# Substitutions in a nanobody against a Lysobacter Hpt domain protein

The nanobody covered a surface of the Lysobacter Hpt domain protein formed by two helical stretches and a short strand near the C-terminus. Aromatic and aliphatic side chains lay among charged ones, many of them arginines. All structures and outcomes described here were computed, and none was measured in an experiment.

Target sequence: MTIHFPELAKLLENDQNKLQRVVWEFYRSSIKDLRRLEQAAAANEWQSVQRLAQRIQIGCLQLGEHDAANAAAGLAHSSAEFFADAYRQSLPQIVQTLDRAEEFVARGIAERNLPPDSAGVDITRH

Starting nanobody: EVQLVESGGGLVQPGGSLRLSCAASGRTDSLEAMAWFRQAPGQEREFVAGIFLTLRLTLYADSVRGRFTNSRDNSKNTLYLQMNSLRAEDTAVYYCAAQDELDLDNPTSPSAFDYWGQGTLVTVSS

Structure prediction before any mutation:
């Protein structure tokens, strides 16, 4: 038995459809923001790095993912001189939350598409 | 925009194999899903197999599970459908399709897909 994102689930009164949508929106937005953050860092656009890290932090807080939120906050305070170290320290916690979000959404899609006694969609992870 | 071009259709005996290809070009970096659909005469298009690009998730219609394998070559923006153990009921025009934004509620519905190829005919005849 796993309860993913328990703080968010309690806030949403265990409405699984709302939970799925919030987690999907977080995941989709955050993987795009992370990619854009890396591009901004490579281009020395440090205001963009800060803004994108803050957006990821807010999303993590909304999910109740406090370790990832703290990691994103650390990244938002980095500068050109310290970015590589900050990124290396912060990325594992952020990726861990993203992996949990991805798994949660994928499982929800699978469960909605598995009929109890007839043919349905076969779920495979690639 | 996005263009999709299918190839690999043809005539094959029952039990045989075919491999379909779908080459995607244009602004493909925003795509969230790619899939194969098929349409037999007098019937509606039906979902066959899909790869969800942001979720690392692959779905199959139950009628093709275990016989068809969906895969993607990331370096060439090409979606493949390996079809083994073909049956007469697999006879259809096969379409490649893509979604800009994943329809979380109805991810395998034809209405969720923004871009469509012209189709390639697969005939399985004994």
């Amino acid at each position: 038995m796993t309860i993913h994102f328990p703080e968010l689930a309690k806030l949403l009164e265990n409405d699984q459809n709302k939970l799925q949508r919030v987690v999907w929106e977080f995941y989709r937005s955050s993987i795009k923001d992370l990619r854009r953050l890396e591009q901004a860092a490579a281009a020395n656009e440090w205001q963009s790095v800060q803004r994108l890290a803050q957006r990821i932090q807010i999303g993590c807080l909304q999910l109740g993912e406090h370790d990832a939120a703290n990691a994103a906050a650390g990244l938002a305070h980095s500068s050109a001189e310290f970015f590589a170290d900050a990124y290396r320290q912060s990325l594992p916690q952020i990726v861990q939350t993203l992996d949990r979000a991805e798994e949660f959404v994928a499982r929800g899609i699978a469960e909605r598409n598995l009929p109890p006694d007839s043919a349905g969609v076969d779920i495979t992870r690639h | 925009e996005v263009q999709l071009v299918e190839s690999g259709g043809g005539l094959v005996q029952p039990g045989g194999s075919l491999r379909l290809s779908c080459a995607a070009s244009g602004r493909t970096d925003s795509l969230e899903a790619m899939a194969w659909f098929r349409q037999a005469p007098g019937q509606e298009r039906e979902f066959v197999a899909g790869i969800f690009l942001t979720l690392r998730l692959t779905l199959y219609a139950d009628s093709v599970r275990g016989r068809f394998t969906n895969s993607r070559d990331n370096s060439k923006n090409t979606l493949y459908l390996q079809m083994n153990s073909l049956r007469a009921e697999d006879t259809a025009v096969y379409y490649c399709a893509a979604q800009d934004e994943l329809d979380l509620d109805n991810p395998t519905s034809p209405s969720a897909f923004d871009y469509w190829g012209q189709g390639t005919l697969v005939t399985v005849s004994s």

Numbering is sequential along each chain, and residues belong to the nanobody unless marked as the target's. At the start, CDR2 lay across both helices and the strand, CDR3 reached target W24 and I109, and CDR1 met target R28. Each candidate was made from the best design so far, the working design, and compared with it.

## F52->N

F52 in CDR2 had no persistent contact with the target. With asparagine there, predicted affinity fell sharply, and the model could not place the nanobody reliably. The ring may have supported the shape of the loop, although the contacts did not explain the loss.

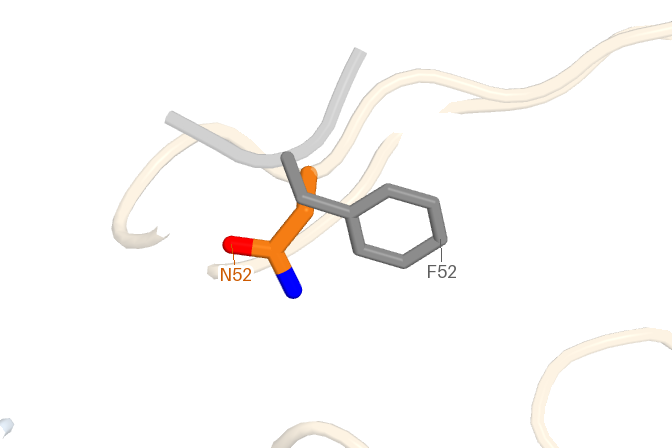
F52->N, with no target residue near enough to draw; close-ups show old side chains in gray, new ones in orange and target residues in blue. Each close-up shows one of several predicted models, with close polar atoms joined by dashes; the discussion ignores those that don't recur across predictions.

## L104->I

L104 in CDR3 lay against target Q20, R21, W24 and I109 and made a backbone hydrogen bond with target R112. Predicted binding was about the same, so leucine stayed. Isoleucine kept that bond and touched target W24, V105 and I109, while some strand contacts disappeared elsewhere. The site apparently accepted either aliphatic shape.

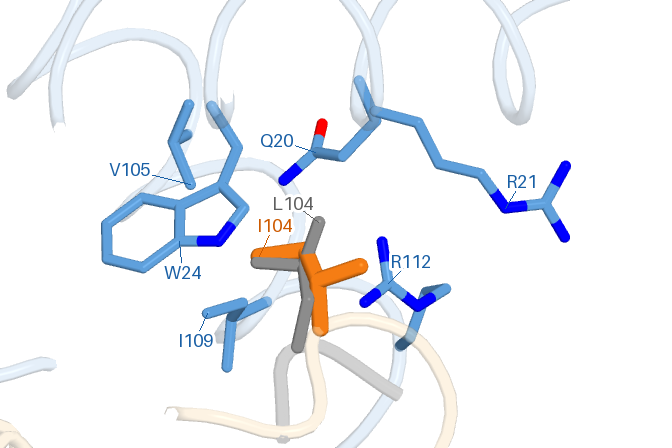
L104->I among target Q20, R21, W24, V105, I109 and R112.

## I51->Q/F52->R/L57->F

In CDR2, I51 touched target H126, F52 had no regular partner, and L57 rested on target A106, I109 and I123. By the model, this candidate was far less likely to bind. No dependable complex emerged. Losing F52 may have been enough, given the earlier result, but the substitutions were not separated.

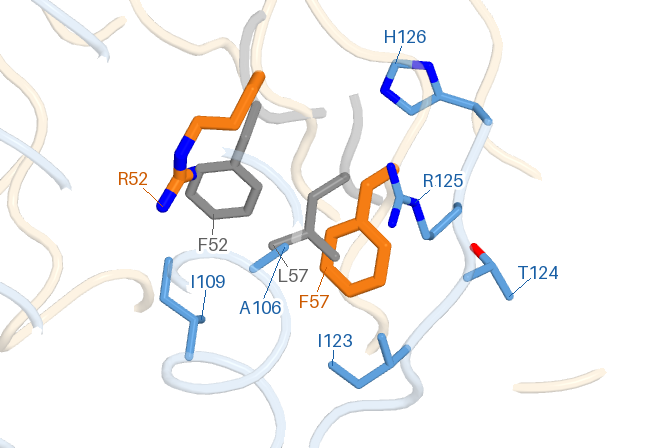
L57->F and F52->R, superposed on the earlier pose, near target A106, I109, I123 and H126.

## T58->S/L102->F/P107->I

T58 in CDR2 paired its backbone with that of target T124, while in CDR3, L102 touched target W24 and P107 touched target I109. The combination was computed to be strongly unfavorable. Its binding geometry was uncertain, and no single substitution could be blamed.

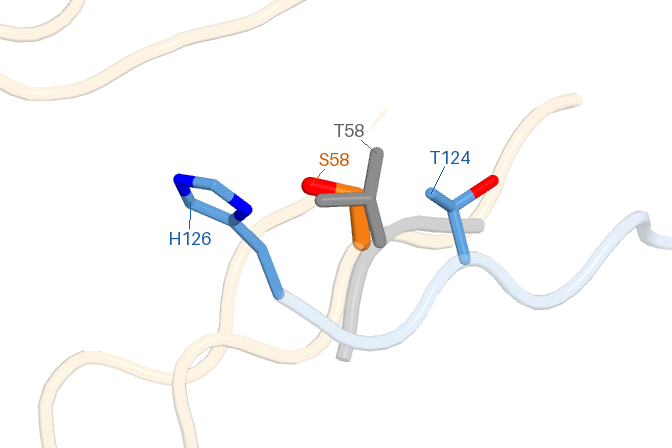
T58->S beside target T124 and H126.

## L104->R

Arginine replaced the leucine lying against target Q20, R21, W24 and I109. Predicted affinity fell. R104 kept that packing but lost the backbone hydrogen bond with target R112 and brought a positive charge close to it, so repulsion was a likely cost.

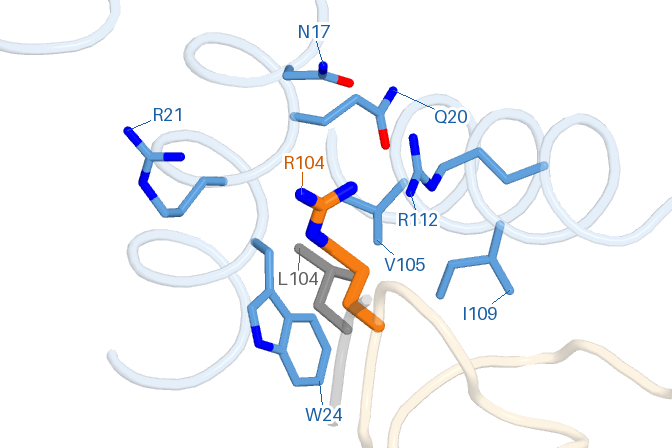
L104->R with target Q20, R21, W24, I109 and R112.

## I51->H/R56->F/L104->N

I51 touched target H126, R56 in CDR2 formed salt bridges with target D99 and E102, and L104 covered target W24 and I109. This candidate was expected to be a much weaker binder. The model found no convincing arrangement for it. Removing charge pairing and hydrophobic packing together could account for that, in unknown proportions.

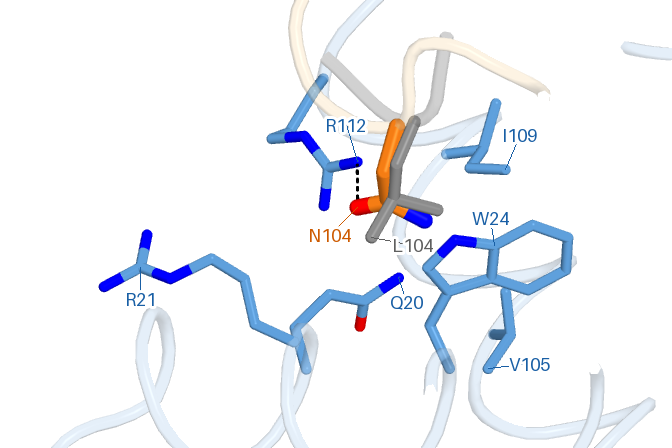
L104->N near target R21, W24, I109 and R112.

## P107->L

P107 in CDR3 sat against target I109. Predicted binding was weaker with leucine. L107 still reached that residue, but L55 lost its packing with target E102, and L104 with target R21. Proline's restricted backbone may have helped position the interface.

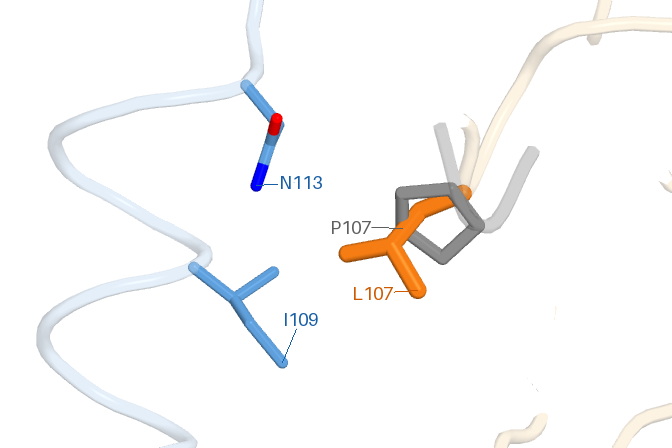
P107->L beside target I109 and N113.

## T58->I

T58 met the target strand through a main-chain hydrogen bond with target T124. Predicted affinity hardly moved, and the starting sequence remained the working design. Isoleucine exchanged the bond for packing against target T124 and H126, while F52 and T108 gained hydrogen bonds with target H126 and N113, respectively. Gains and losses seem to have cancelled.

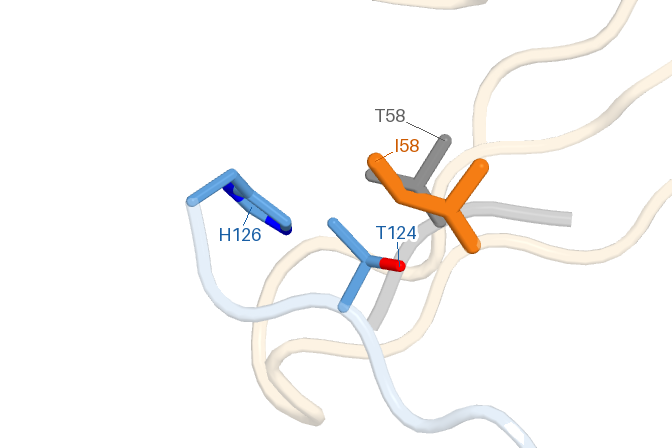
T58->I with target T124 and H126.

## T54->E

T54 in CDR2 made a backbone hydrogen bond with target Y27. Glutamate was computed to be favorable and entered the working design. It preserved the bond and added a salt bridge with target R35. Pairing with this basic side chain probably outweighed the contacts that T58, D62 and R65 lost around the target strand.

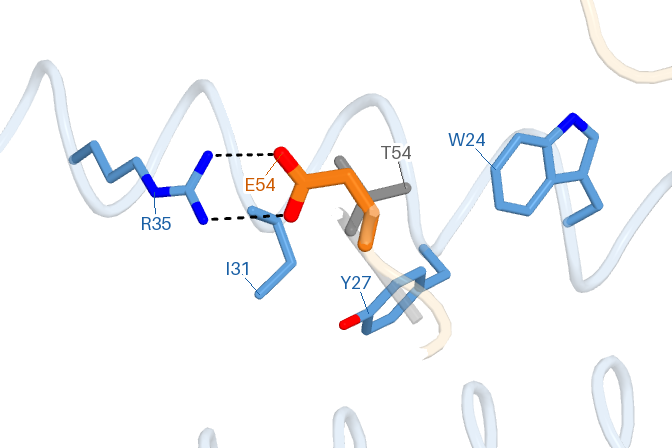
T54->E with target W24, Y27, I31 and R35.

## D105->Y

D105 in CDR3 formed a salt bridge with target R21. Predicted affinity rose with tyrosine, which was carried forward. Y105 lay against target N17 and R112 and hydrogen-bonded to the backbone of target N17. A broad ring with a polar tip apparently suited this polar edge better than the charge pair had.

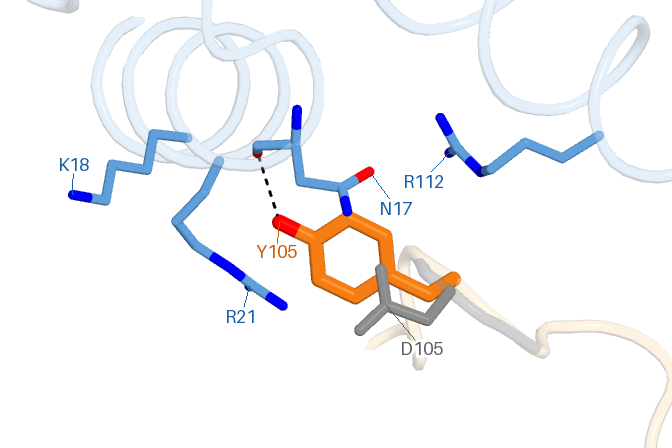
D105->Y among target N17, K18, R21 and R112.

## Y105->V

Valine replaced the tyrosine that spanned target N17 and R112. The candidate was expected to be a weaker binder, and Y105 stayed. V105 only grazed target R112, presumably being too short to cover the site and lacking a hydroxyl for the hydrogen bond.

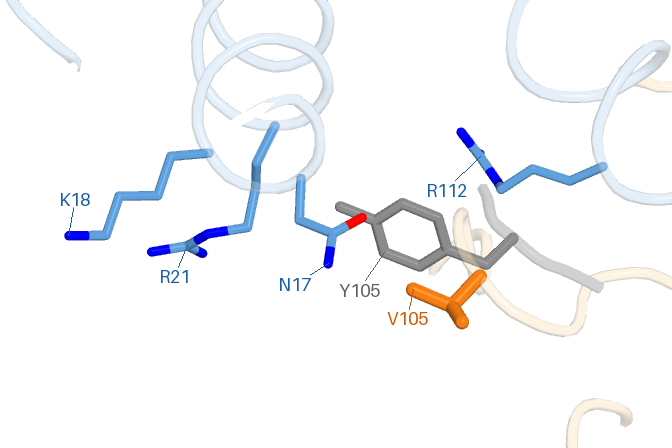
Y105->V among target N17, K18, R21 and R112.

## E32->D/A33->I/D100->E

E32 in CDR1 touched target W24 and formed a salt bridge with target R28, whereas neither its neighbor A33 nor D100 in CDR3 had a lasting target contact. Predicted binding was stronger, and all three substitutions were kept.

D32 retained the old contacts and also packed against target R28. E100 and S30 gained backbone hydrogen bonds with that arginine, F52 reached target I109, and I33 still had no regular partner. A closer fit around target R28 was a plausible reason, though the credit belonged to the set as a whole.

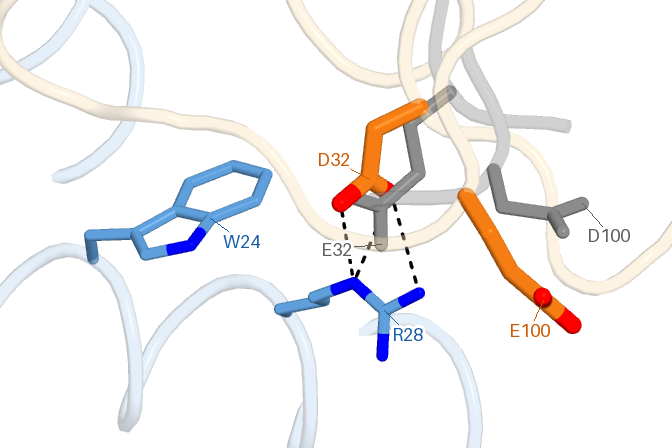
E32->D and D100->E beside target W24 and R28.

## A112->S

A112 in the nanobody's CDR3 made no consistent contact with the target. Serine was computed to be roughly neutral and was not retained. It found no partner either, which probably explained the indifference.

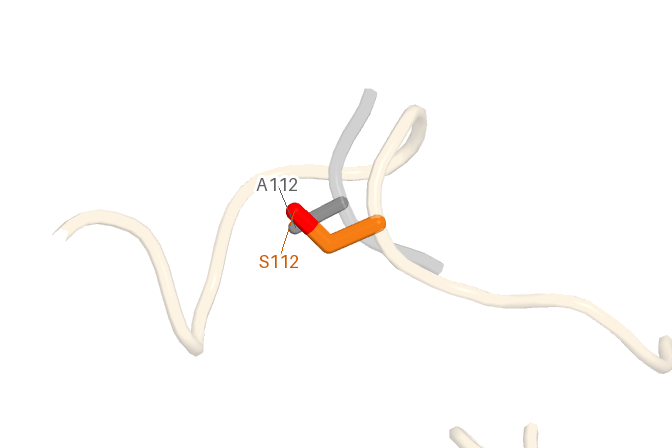
A112->S, with no target residue close enough to draw.

## Y105->D

This substitution restored aspartate where Y105 engaged target N17 and R112. By the model, the candidate was less likely to bind, so tyrosine remained. D105 merely brushed target R112 and N113, and its original salt bridge did not return. That supported the inference that the ring's reach mattered.

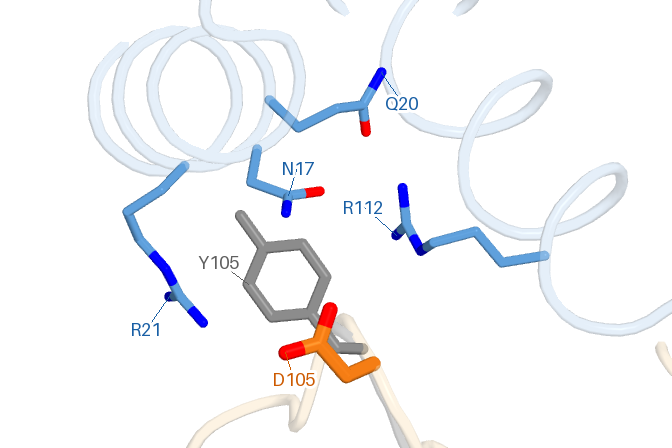
Y105->D near target N17, Q20, R21 and R112.

## L57->R

In the working design, L57 covered target A106 and I109. Predicted affinity fell steeply with arginine. R57 gained a salt bridge with target E102, but it left target I109 and came near the positive charge of target R125. The new ion pair apparently could not repay the lost hydrophobic packing and the repulsion.

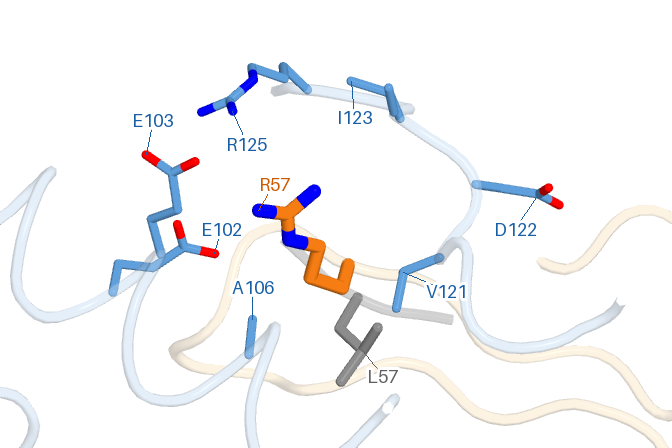
L57->R with target E102, A106, I123 and R125.

## L59->A

L59 in CDR2 rested by then on target N113. The alanine candidate was expected to be a stronger binder and became the working design. A59 and F52 both gained contact with target I123, framework F47 reached target V121, and D29 made a backbone hydrogen bond with target K32, although Y105 lost its bond to the backbone of target N17. The smaller side chain may have let the target strand settle closer.

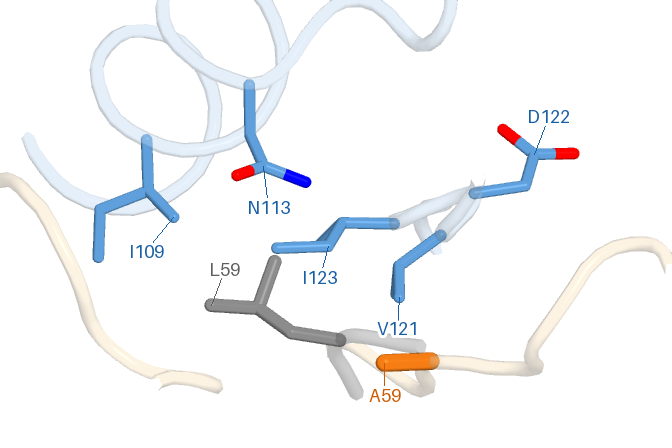
L59->A near target I109, N113, V121 and I123.

## F52->M/L102->R/L104->M

F52 now touched target I109 and I123, L102 touched target W24, and L104 lay against target R21, W24 and I109. Predicted binding was far weaker, and the candidate was dropped. No trustworthy placement was found. Disturbing several hydrophobic contacts while adding a charge near the target's arginines may have been responsible, but the effects could not be disentangled.

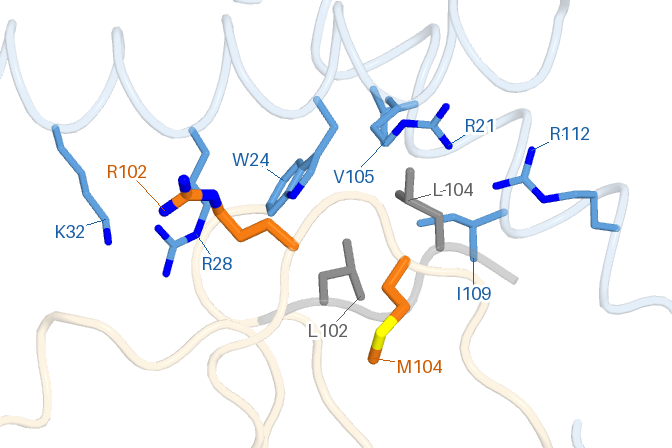
L104->M and L102->R, superposed on the earlier pose, near target R21, W24, R28, I109 and R112.

## S30->A/L57->Q/P107->Y

S30 in CDR1 had a backbone hydrogen bond with target R28, L57 lay on target A106, I109, I123 and R125, and P107 just brushed target I109 and I123. The set was computed to be highly unfavorable and was not kept. The model could not settle on a complex. Single substitutions had made positions 57 and 107 plausible suspects, but neither was isolated here.

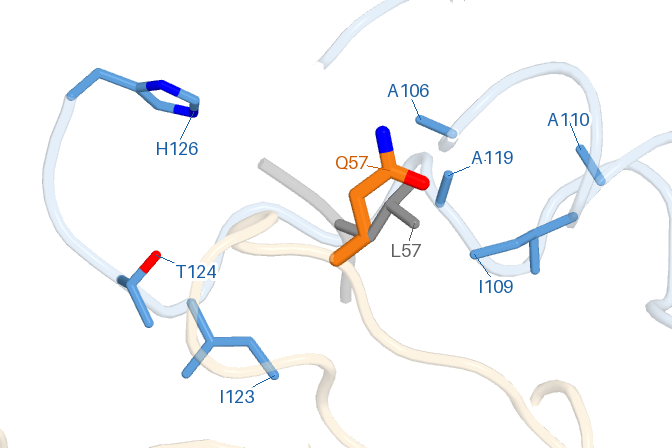
L57->Q among target A106, I109, I123 and H126.

## The resulting design: E32->D/A33->I/T54->E/L59->A/D100->E/D105->Y

The best design overall was the one completed by L59->A. It was expected to be a much stronger binder than the starting nanobody, and its interface was modelled with confidence.

Final sequence: EVQLVESGGGLVQPGGSLRLSCAASGRTDSLDIMAWFRQAPGQEREFVAGIFLELRLTAYADSVRGRFTNSRDNSKNTLYLQMNSLRAEDTAVYYCAAQEELDLYNPTSPSAFDYWGQGTLVTVSS

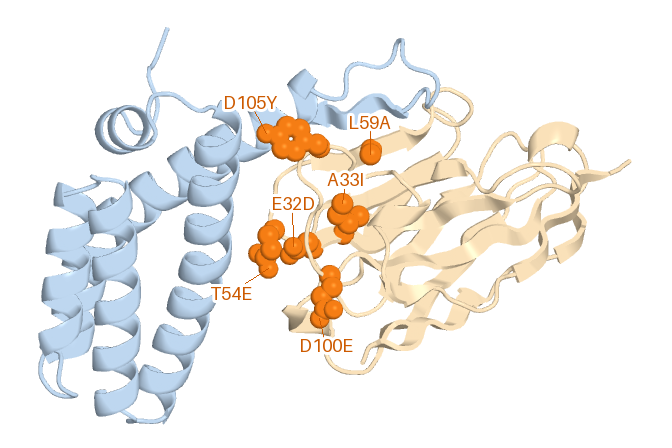
The whole final complex, with the target in pale blue, the nanobody in pale orange and the side chains that differ from the start as orange spheres.

## What the predictions favored on this target

The predictions favored a hydrophobic center: L55, L102 and L104 around target W24, and F52 and L57 on target I109 and I123. Isoleucine was tolerated at position 104, and proline was preferred to leucine at 107. Along the target's C-terminal segment, R56, T58, Y60 and D62 paired backbone to backbone, and a small side chain at 59 did better than leucine.

Around that center, they favored acidic side chains facing the target's arginines, with E54 at target R35 and D32 at target R28, the latter introduced together with I33 and E100. R56 supplied the opposite charge for target E102. At position 105, tyrosine against target N17 and R112 was preferred to valine or aspartate.

The predictions argued against trading the ring at 52 for a small polar group, even when it showed no contact, and against arginine at 57 or 104, where hydrophobic sites bordered target arginines. Every candidate that replaced several contacting residues at once had far weaker predicted binding.